User: The target is a universal stress protein from Actinomycetota: MRALVWIVEDTWEATVAEAAAILPTDTDITLLHVASTEPETVARAARHGLLGRHPPPHATPDPLRAISEQAAQALLADAQTRLGRPTKLEARRGRVEHEVVAVAERMDILVLARDGDHARLGPRSLGPAARFVVDHAPCRVLLIWPDIPPALATIPPPPPHGAPPRPSPPH

The starting nanobody, numbered sequentially along its chain, is: QVQLQESGGGLVQAGGSLRLSCKASGIVSSIKAMTWYRQAPGKERELVALINSDGETSTVDSVKGRFTISRDNVQNTVYLEMNNLKPEDTAVYYCNAVLRETFDSYWGQGTQVTVSS

This is the structural model for those sequences.
Amino acid sequence: MRALVWIVEDTWEATVAEAAAILPTDTDITLLHVASTEPETVARAARHGLLGRHPPPHATPDPLRAISEQAAQALLADAQTRLGRPTKLEARRGRVEHEVVAVAERMDILVLARDGDHARLGPRSLGPAARFVVDHAPCRVLLIWPDIPPALATIPPPPPHGAPPRPSPPH
Amino acid sequence: QVQLQESGGGLVQAGGSLRLSCKASGIVSSIKAMTWYRQAPGKERELVALINSDGETSTVDSVKGRFTISRDNVQNTVYLEMNNLKPEDTAVYYCNAVLRETFDSYWGQGTQVTVSS
Repeated sequence: MRALVWIVEDTWEATVAEAAAILPTDTDITLLHVASTEPETVARAARHGLLGRHPPPHATPDPLRAISEQAAQALLADAQTRLGRPTKLEARRGRVEHEVVAVAERMDILVLARDGDHARLGPRSLGPAARFVVDHAPCRVLLIWPDIPPALATIPPPPPHGAPPRPSPPH
Repeated sequence: QVQLQESGGGLVQAGGSLRLSCKASGIVSSIKAMTWYRQAPGKERELVALINSDGETSTVDSVKGRFTISRDNVQNTVYLEMNNLKPEDTAVYYCNAVLRETFDSYWGQGTQVTVSS
């Protein structure tokens, strides 16, 4: 069995703990981190100012990319250590939810944590990236609560009869 | 509850060999896996090799074929055999142990490896 474990900065410890508890010992595990390039482009401009942050006309190493790649490798190493098993480590860059789905295509199961509102049950428990991945991953999906799940009393009441549908979150 | 003591570091010339040891004491029966990390000055700590209680191992690509991790279950000691050492292998090497039930981890104090050209 080939398993993909999606490693995210704020929830990875819970995701790894659940993967360790559920996945069989002979599972071929891949730990995946995806660095988003869209907010990184904006954050890079803000951190260094706009001067000198235009892409060079030829290949020059981007210092923010090097720092981001080192952080991804450190996080994946910590995840493998915590899992306590040999794994494949995969770091990608791009549109996060698309990269996760692309890797999941060659997997039998994907393990991920809810990345939204953890205070109540309901659709807001998933952010846009996790929702896209749950909807589009062409494999089994194990979706976890990173903390103790909220009580049933937190389920939002249904909308009033005839209420318009909520707008979709931005991509 | 688990204590780790690294040893075997030192100064060696490029192309040389060293064997690092990490002896575990305390509640060693709870250890799920042991890992070697290294940290060069000004760099992030990086994973080098892992061995678990089932005897499974992994090594990072940069040391594959040169470093070997092994375990002595009688002495509760994990070894890192380092061959064909290069100056870029210069770092403080740390041992880590992860427990089965709690996922708590423990670190040793580190041992210095210096590879001179």

Reply: Every structure and every change in binding here is a prediction, not a measurement.

User: What's the likely effect of A33H in the nanobody?

Reply: Likely a large loss in binding. A33, in CDR1, rests against the target's G84, in the loop just after a helix. With histidine, the binder has no reliable placement on the target. The ring may be too bulky for so close an approach to the target's backbone.

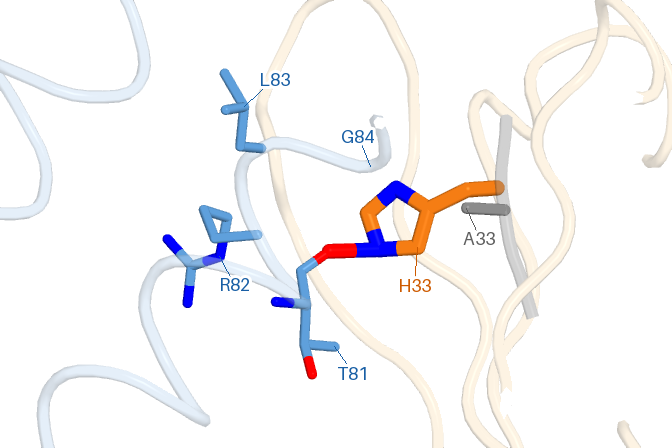
A33H beside target residues T81, R82, L83 and G84, with the old side chain gray, the new one orange and the target's residues blue. Only one of the repeated predictions is pictured each time, with dashes for its possible hydrogen bonds; some don't hold up in repeat predictions, and the text doesn't count them.

User: Does L50G damage the interface?

Reply: Yes, binding likely suffers badly. L50, in CDR2, lies against the target's Q80, G84, R85 and P86, whereas the glycine mutant cannot be positioned with confidence. Removing the side chain probably leaves a gap where leucine covers the target's loop.

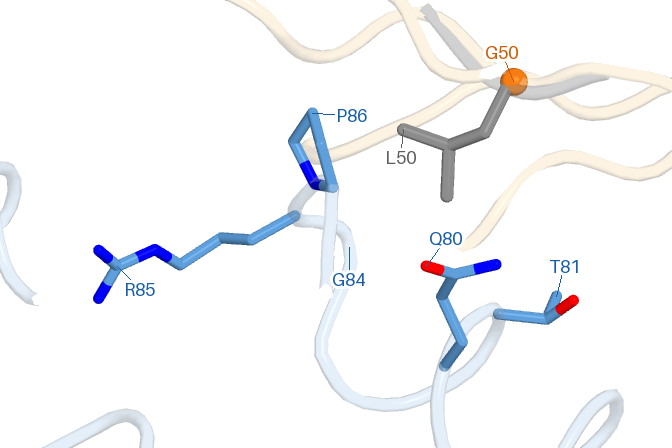
L50G laid onto the earlier design's pose, with target residues Q80, T81, G84, R85 and P86.

User: Does the N96S mutant retain less affinity than the starting design?

Reply: Yes, it is predicted to retain far less. N96, in CDR3, only grazes the target's T81, yet with serine the binding mode becomes uncertain. So light a contact does not readily explain the size of the loss.

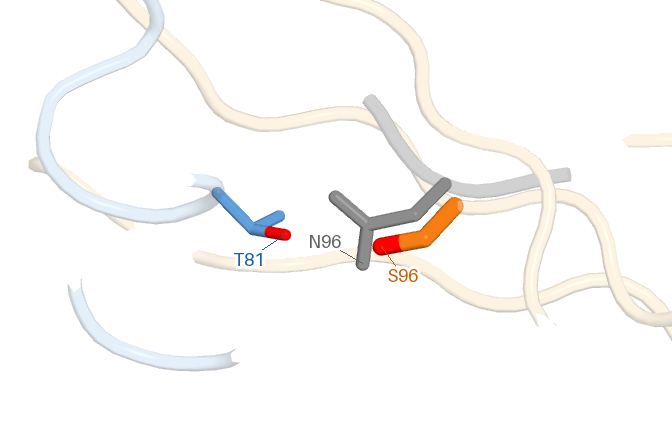
N96S beside the target's T81.

User: Gain, loss or no change from T57L?

Reply: A predicted gain. Threonine and leucine at this CDR2 position both just brush the target's P86, so the contacts do not show why. Leucine might help indirectly, by influencing how CDR2 sits. T57L is carried forward in the best design so far.

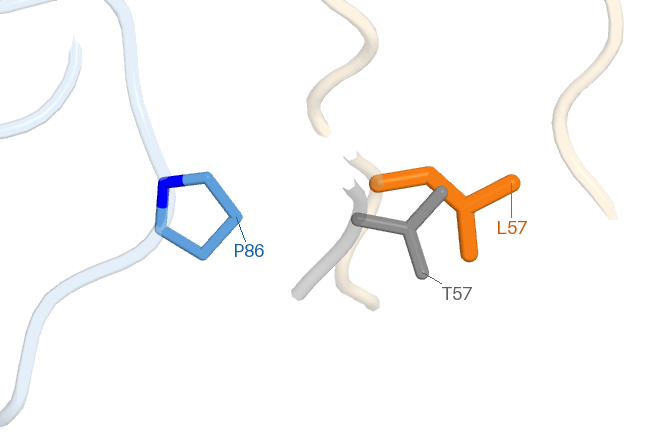
T57L beside the target's P86.

User: Is the A33T version a better binder than the best design so far?

Reply: No, it is predicted to be a far poorer binder. Alanine fits against the target's G84, but threonine yields no dependable model of the complex. Although smaller than histidine, it branches right next to the backbone, which suggests that even modest extra bulk crowds this spot.

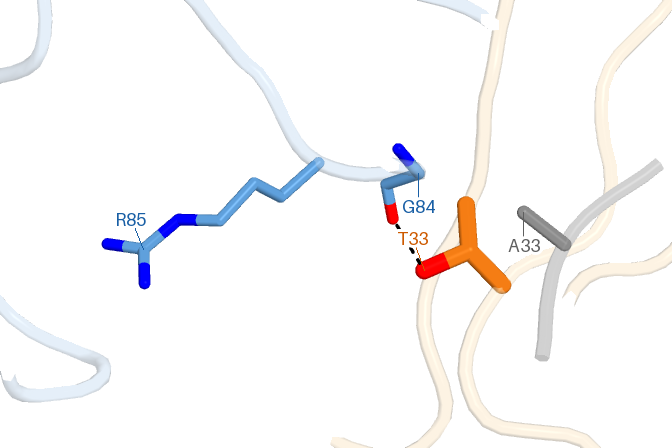
A33T beside target residues G84 and R85.

User: What's the likely effect of E101G?

Reply: Likely no real change in binding. Neither glutamate nor glycine at this CDR3 position keeps a consistent contact with the target, which is probably why removing the charged side chain matters little. The best design so far keeps E101.

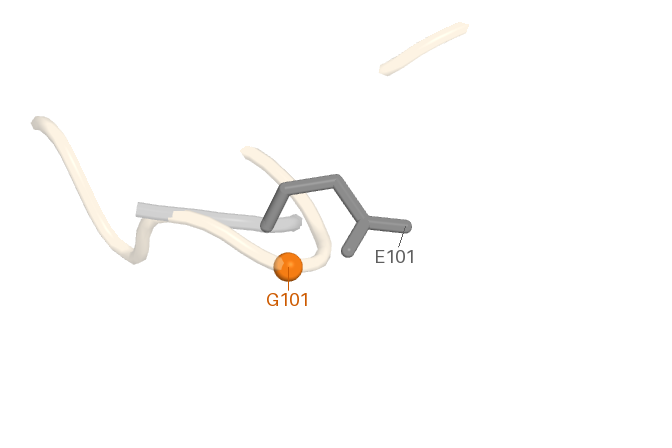
E101G, with no target residue close enough to be drawn.

User: Can you tell me whether A33P harms the interface?

Reply: Yes, binding likely suffers greatly. Alanine's contact with the target's G84 gives way to an uncertain arrangement of the two proteins. Proline adds bulk, restricts the backbone and removes its amide hydrogen. Together with histidine and threonine, this suggests that the position has room for little more than a methyl group.

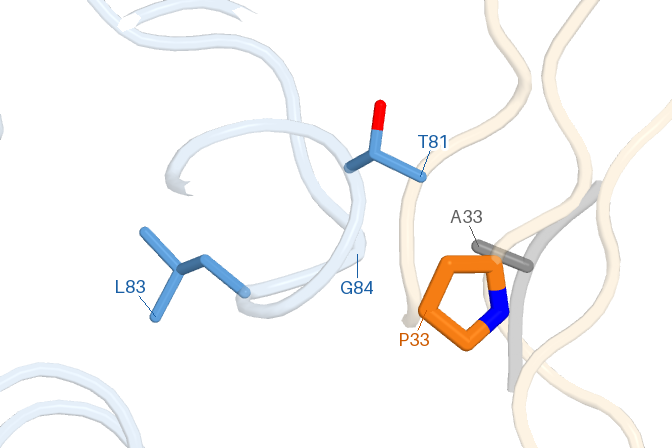
A33P laid onto the earlier design's pose, with target residues T81, L83 and G84.

User: Does the S58R mutant have less affinity than the best design so far?

Reply: Yes, its expected affinity is much lower. S58, in CDR2, sits against the target's P86, and the arginine mutant finds no convincing fit. A long, positively charged side chain may be a poor match for the nonpolar proline ring and its surroundings.

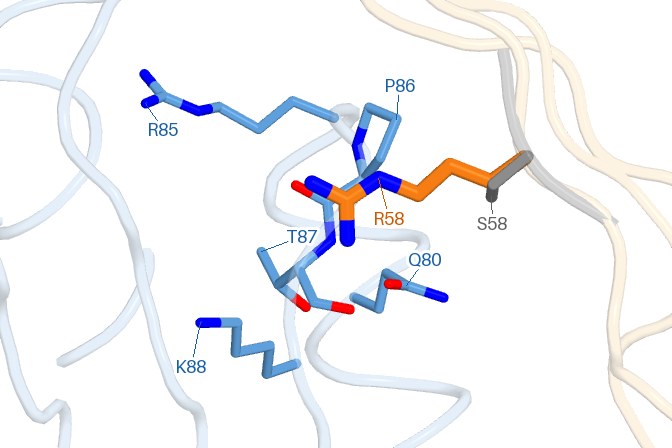
S58R laid onto the earlier design's pose, with target residues Q80, R85, P86, T87 and K88.

User: Does F103H bring a gain, a loss or no change?

Reply: Essentially no change in predicted binding. F103, in CDR3, lies against the target's A17, A20 and R82, and its backbone hydrogen-bonds to R82. Histidine keeps only the A17 contact, and the binder's K32 also stops resting on the target's G84. The thinner contacts do not explain the even result, though they hint that this position has some latitude. F103 stays.

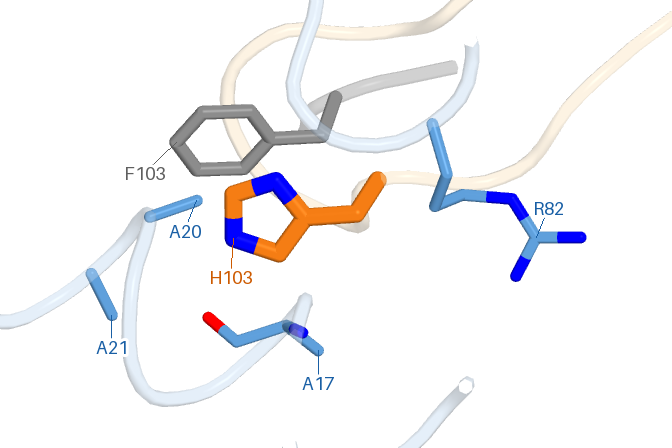
F103H beside target residues A17, A20, A21 and R82.

User: Does the S58L version bind better than the best design so far?

Reply: Yes, it is predicted to be the better binder. Like serine, leucine meets the target's P86, so the partner is unchanged. Its hydrocarbon side chain plausibly suits the proline ring better than a small hydroxyl-bearing one does, and it carries none of arginine's charge. S58L is carried forward alongside T57L.

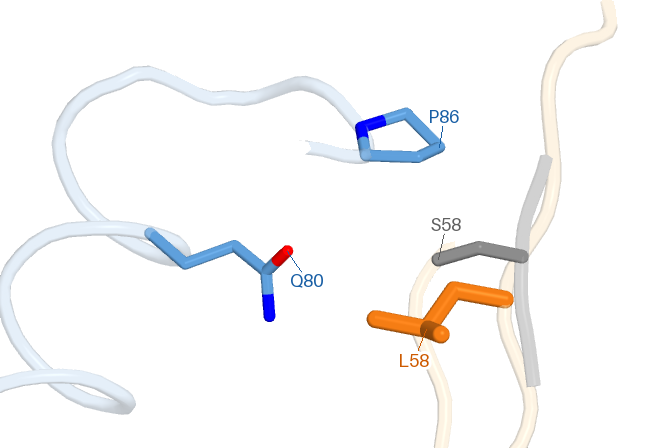
S58L beside target residues Q80 and P86.

User: What is E56Q likely to do?

Reply: It likely causes a large loss in binding. Glutamate and glutamine at this CDR2 position both lean on the target's P86. The binder's K32 loses its packing against the target's G84, but that also happens with F103H at no apparent cost, so the contacts leave the result unexplained. The negative charge may matter, although the model shows no salt bridge from E56.

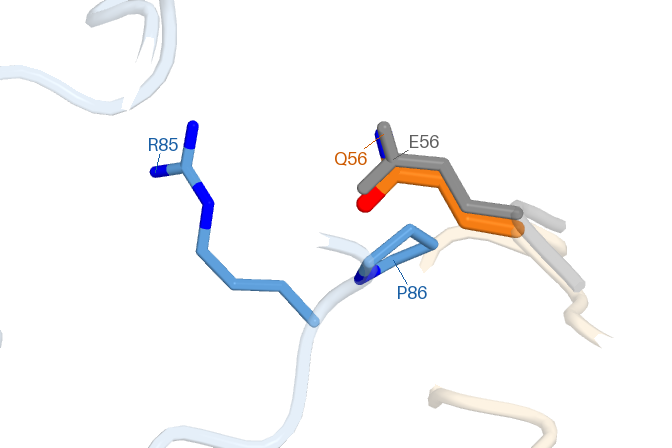
E56Q beside target residues R85 and P86.

User: Would L50W damage the interface?

Reply: Yes, binding likely suffers severely. In the best design so far, L50 nestles against the target's G84 and R85. With tryptophan, the binder's position is unresolved. The side chain is still hydrophobic, so the likelier problem is that its broad, rigid rings overfill the space.

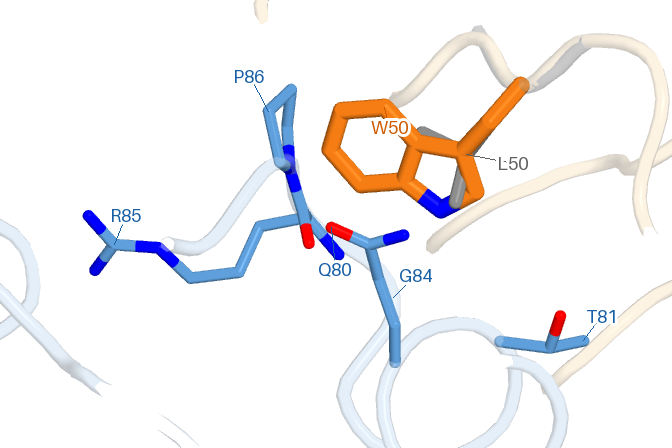
L50W laid onto the earlier design's pose, with target residues Q80, T81, G84, R85 and P86.

User: Does the V98Q mutant retain less affinity than the best design so far?

Reply: Yes, far less, by prediction. V98, in CDR3, presses against the target's T81 and R82 near the end of their helix, and the glutamine mutant has no trustworthy placement. A longer, polar side chain probably fits poorly here, and may bury its amide without a hydrogen-bond partner.

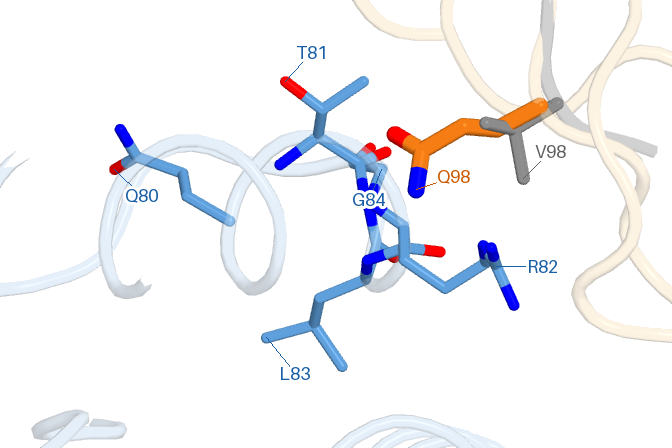
V98Q laid onto the earlier design's pose, with target residues Q80, T81, R82, L83 and G84.

User: Gain, loss or no change from S105W?

Reply: A gain in computed binding. S105, in CDR3, hardly reaches the target's R82, while tryptophan spreads across the target's W12, D78, T81 and R82. Its broad indole seems to cover helical surface that serine leaves unused, and such a ring can lie against both aromatic neighbors and the carbon portions of polar side chains. S105W joins T57L+S58L in the best design so far.

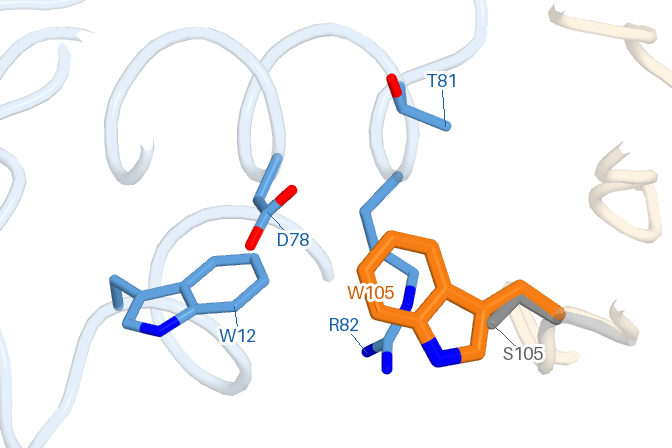
S105W beside target residues W12, D78, T81 and R82.

User: Is the L50S version a better binder than the best design so far?

Reply: No, it is expected to be much poorer. Leucine covers the target's G84 and R85, whereas serine leaves the complex ill defined. Glycine and serine are smaller and tryptophan is larger, so the position appears to need a nonpolar side chain of about leucine's size.

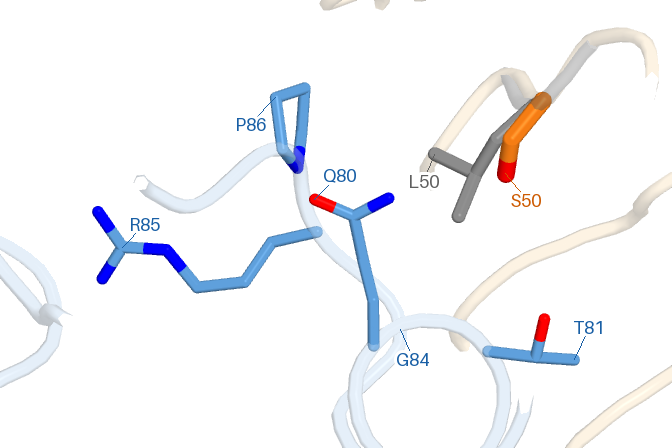
L50S laid onto the earlier design's pose, with target residues Q80, T81, G84, R85 and P86.

User: What's the likely effect of N52R?

Reply: Likely a steep loss in binding. N52, in CDR2, hydrogen-bonds to the backbone of the target's G84. With arginine, no clear binding mode emerges. Arginine can donate hydrogen bonds too, but it is probably too long to make this one from the same distance.

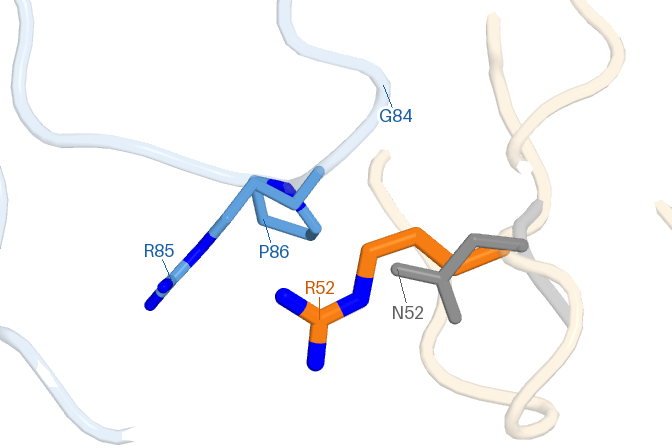
N52R laid onto the earlier design's pose, with target residues G84, R85 and P86.

User: Does N52P weaken the interface?

Reply: Yes, binding likely drops sharply. Proline's side chain cannot reproduce asparagine's hydrogen bond to the target's G84 backbone, and the mutant cannot be placed reliably. Proline may also distort CDR2. Both mutations here are consistent with a need for a short, precisely positioned polar group.

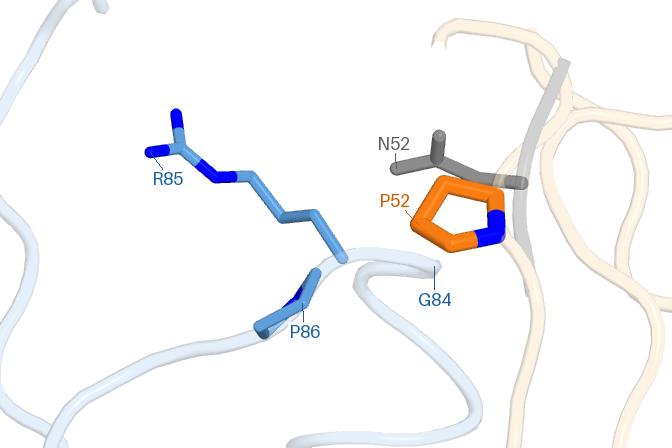
N52P laid onto the earlier design's pose, with target residues G84, R85 and P86.

User: Does the K32N mutant hold less affinity than the best design so far?

Reply: Yes, its predicted affinity is far lower. K32, in CDR1, hydrogen-bonds to the backbone of the target's L83 and lies along its G84. With asparagine, the binder's placement is in doubt. The shorter, neutral side chain may fail to reach the end of the helix, where exposed backbone carbonyls generally suit a positive group like lysine's.

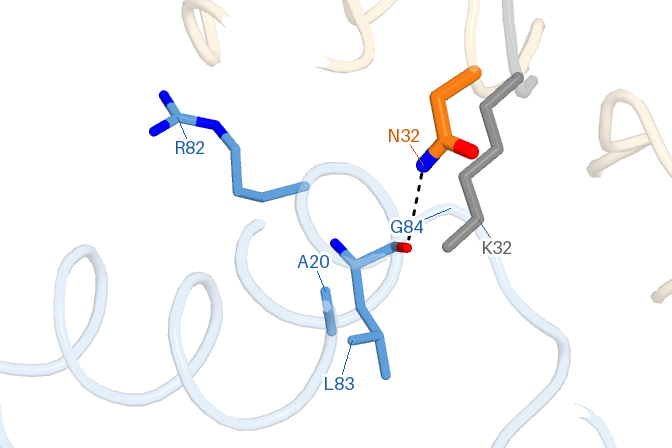
K32N beside target residues A20, R82, L83 and G84.

User: Which design is best overall?

Reply: T57L+S58L+S105W, which is predicted to bind far better than the starting nanobody and has a confidently modeled interface. Its sequence is: QVQLQESGGGLVQAGGSLRLSCKASGIVSSIKAMTWYRQAPGKERELVALINSDGELLTVDSVKGRFTISRDNVQNTVYLEMNNLKPEDTAVYYCNAVLRETFDWYWGQGTQVTVSS

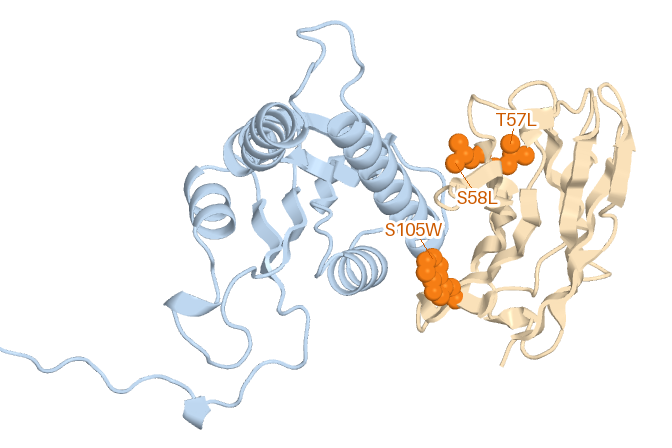
The whole final complex, with the target pale blue, the binder pale orange and the side chains of T57L+S58L+S105W as orange spheres.

User: What does this target want from a binder?

Reply: The predictions favor a binder that closely follows the target's helix from A77 to L83 and the loop from G84 to P86.

Around the target's L83, G84 and R85, they favor an exact fit from the binder: a long hydrogen-bond donor at K32, a tiny side chain at A33, a medium nonpolar one at L50 and a short polar one at N52. Near the target's P86, they favor leucine at binder positions 57 and 58 and glutamate over glutamine at 56, though the reasons at 56 and 57 are unclear.

Along the helix, they favor the binder's compact V98 against the target's T81 and R82, N96 beside T81, and a large aromatic at 105 that extends to the target's W12. In the final model, the binder's Y37 also hydrogen-bonds to the target's A77, D78 and T81, and the binder's R45 forms a salt bridge with D78. The binder's T35 and L47 rest on the target's T81 and A77, respectively. No mutant tests these four binder positions.

The binder's positions 101 and 103 look more forgiving, each on the evidence of one mutation. The predictions argue against adding bulk at 33, shrinking or greatly enlarging 50, shortening 32 or 96, and placing arginine or proline at 52, arginine at 58 or glutamine at 98.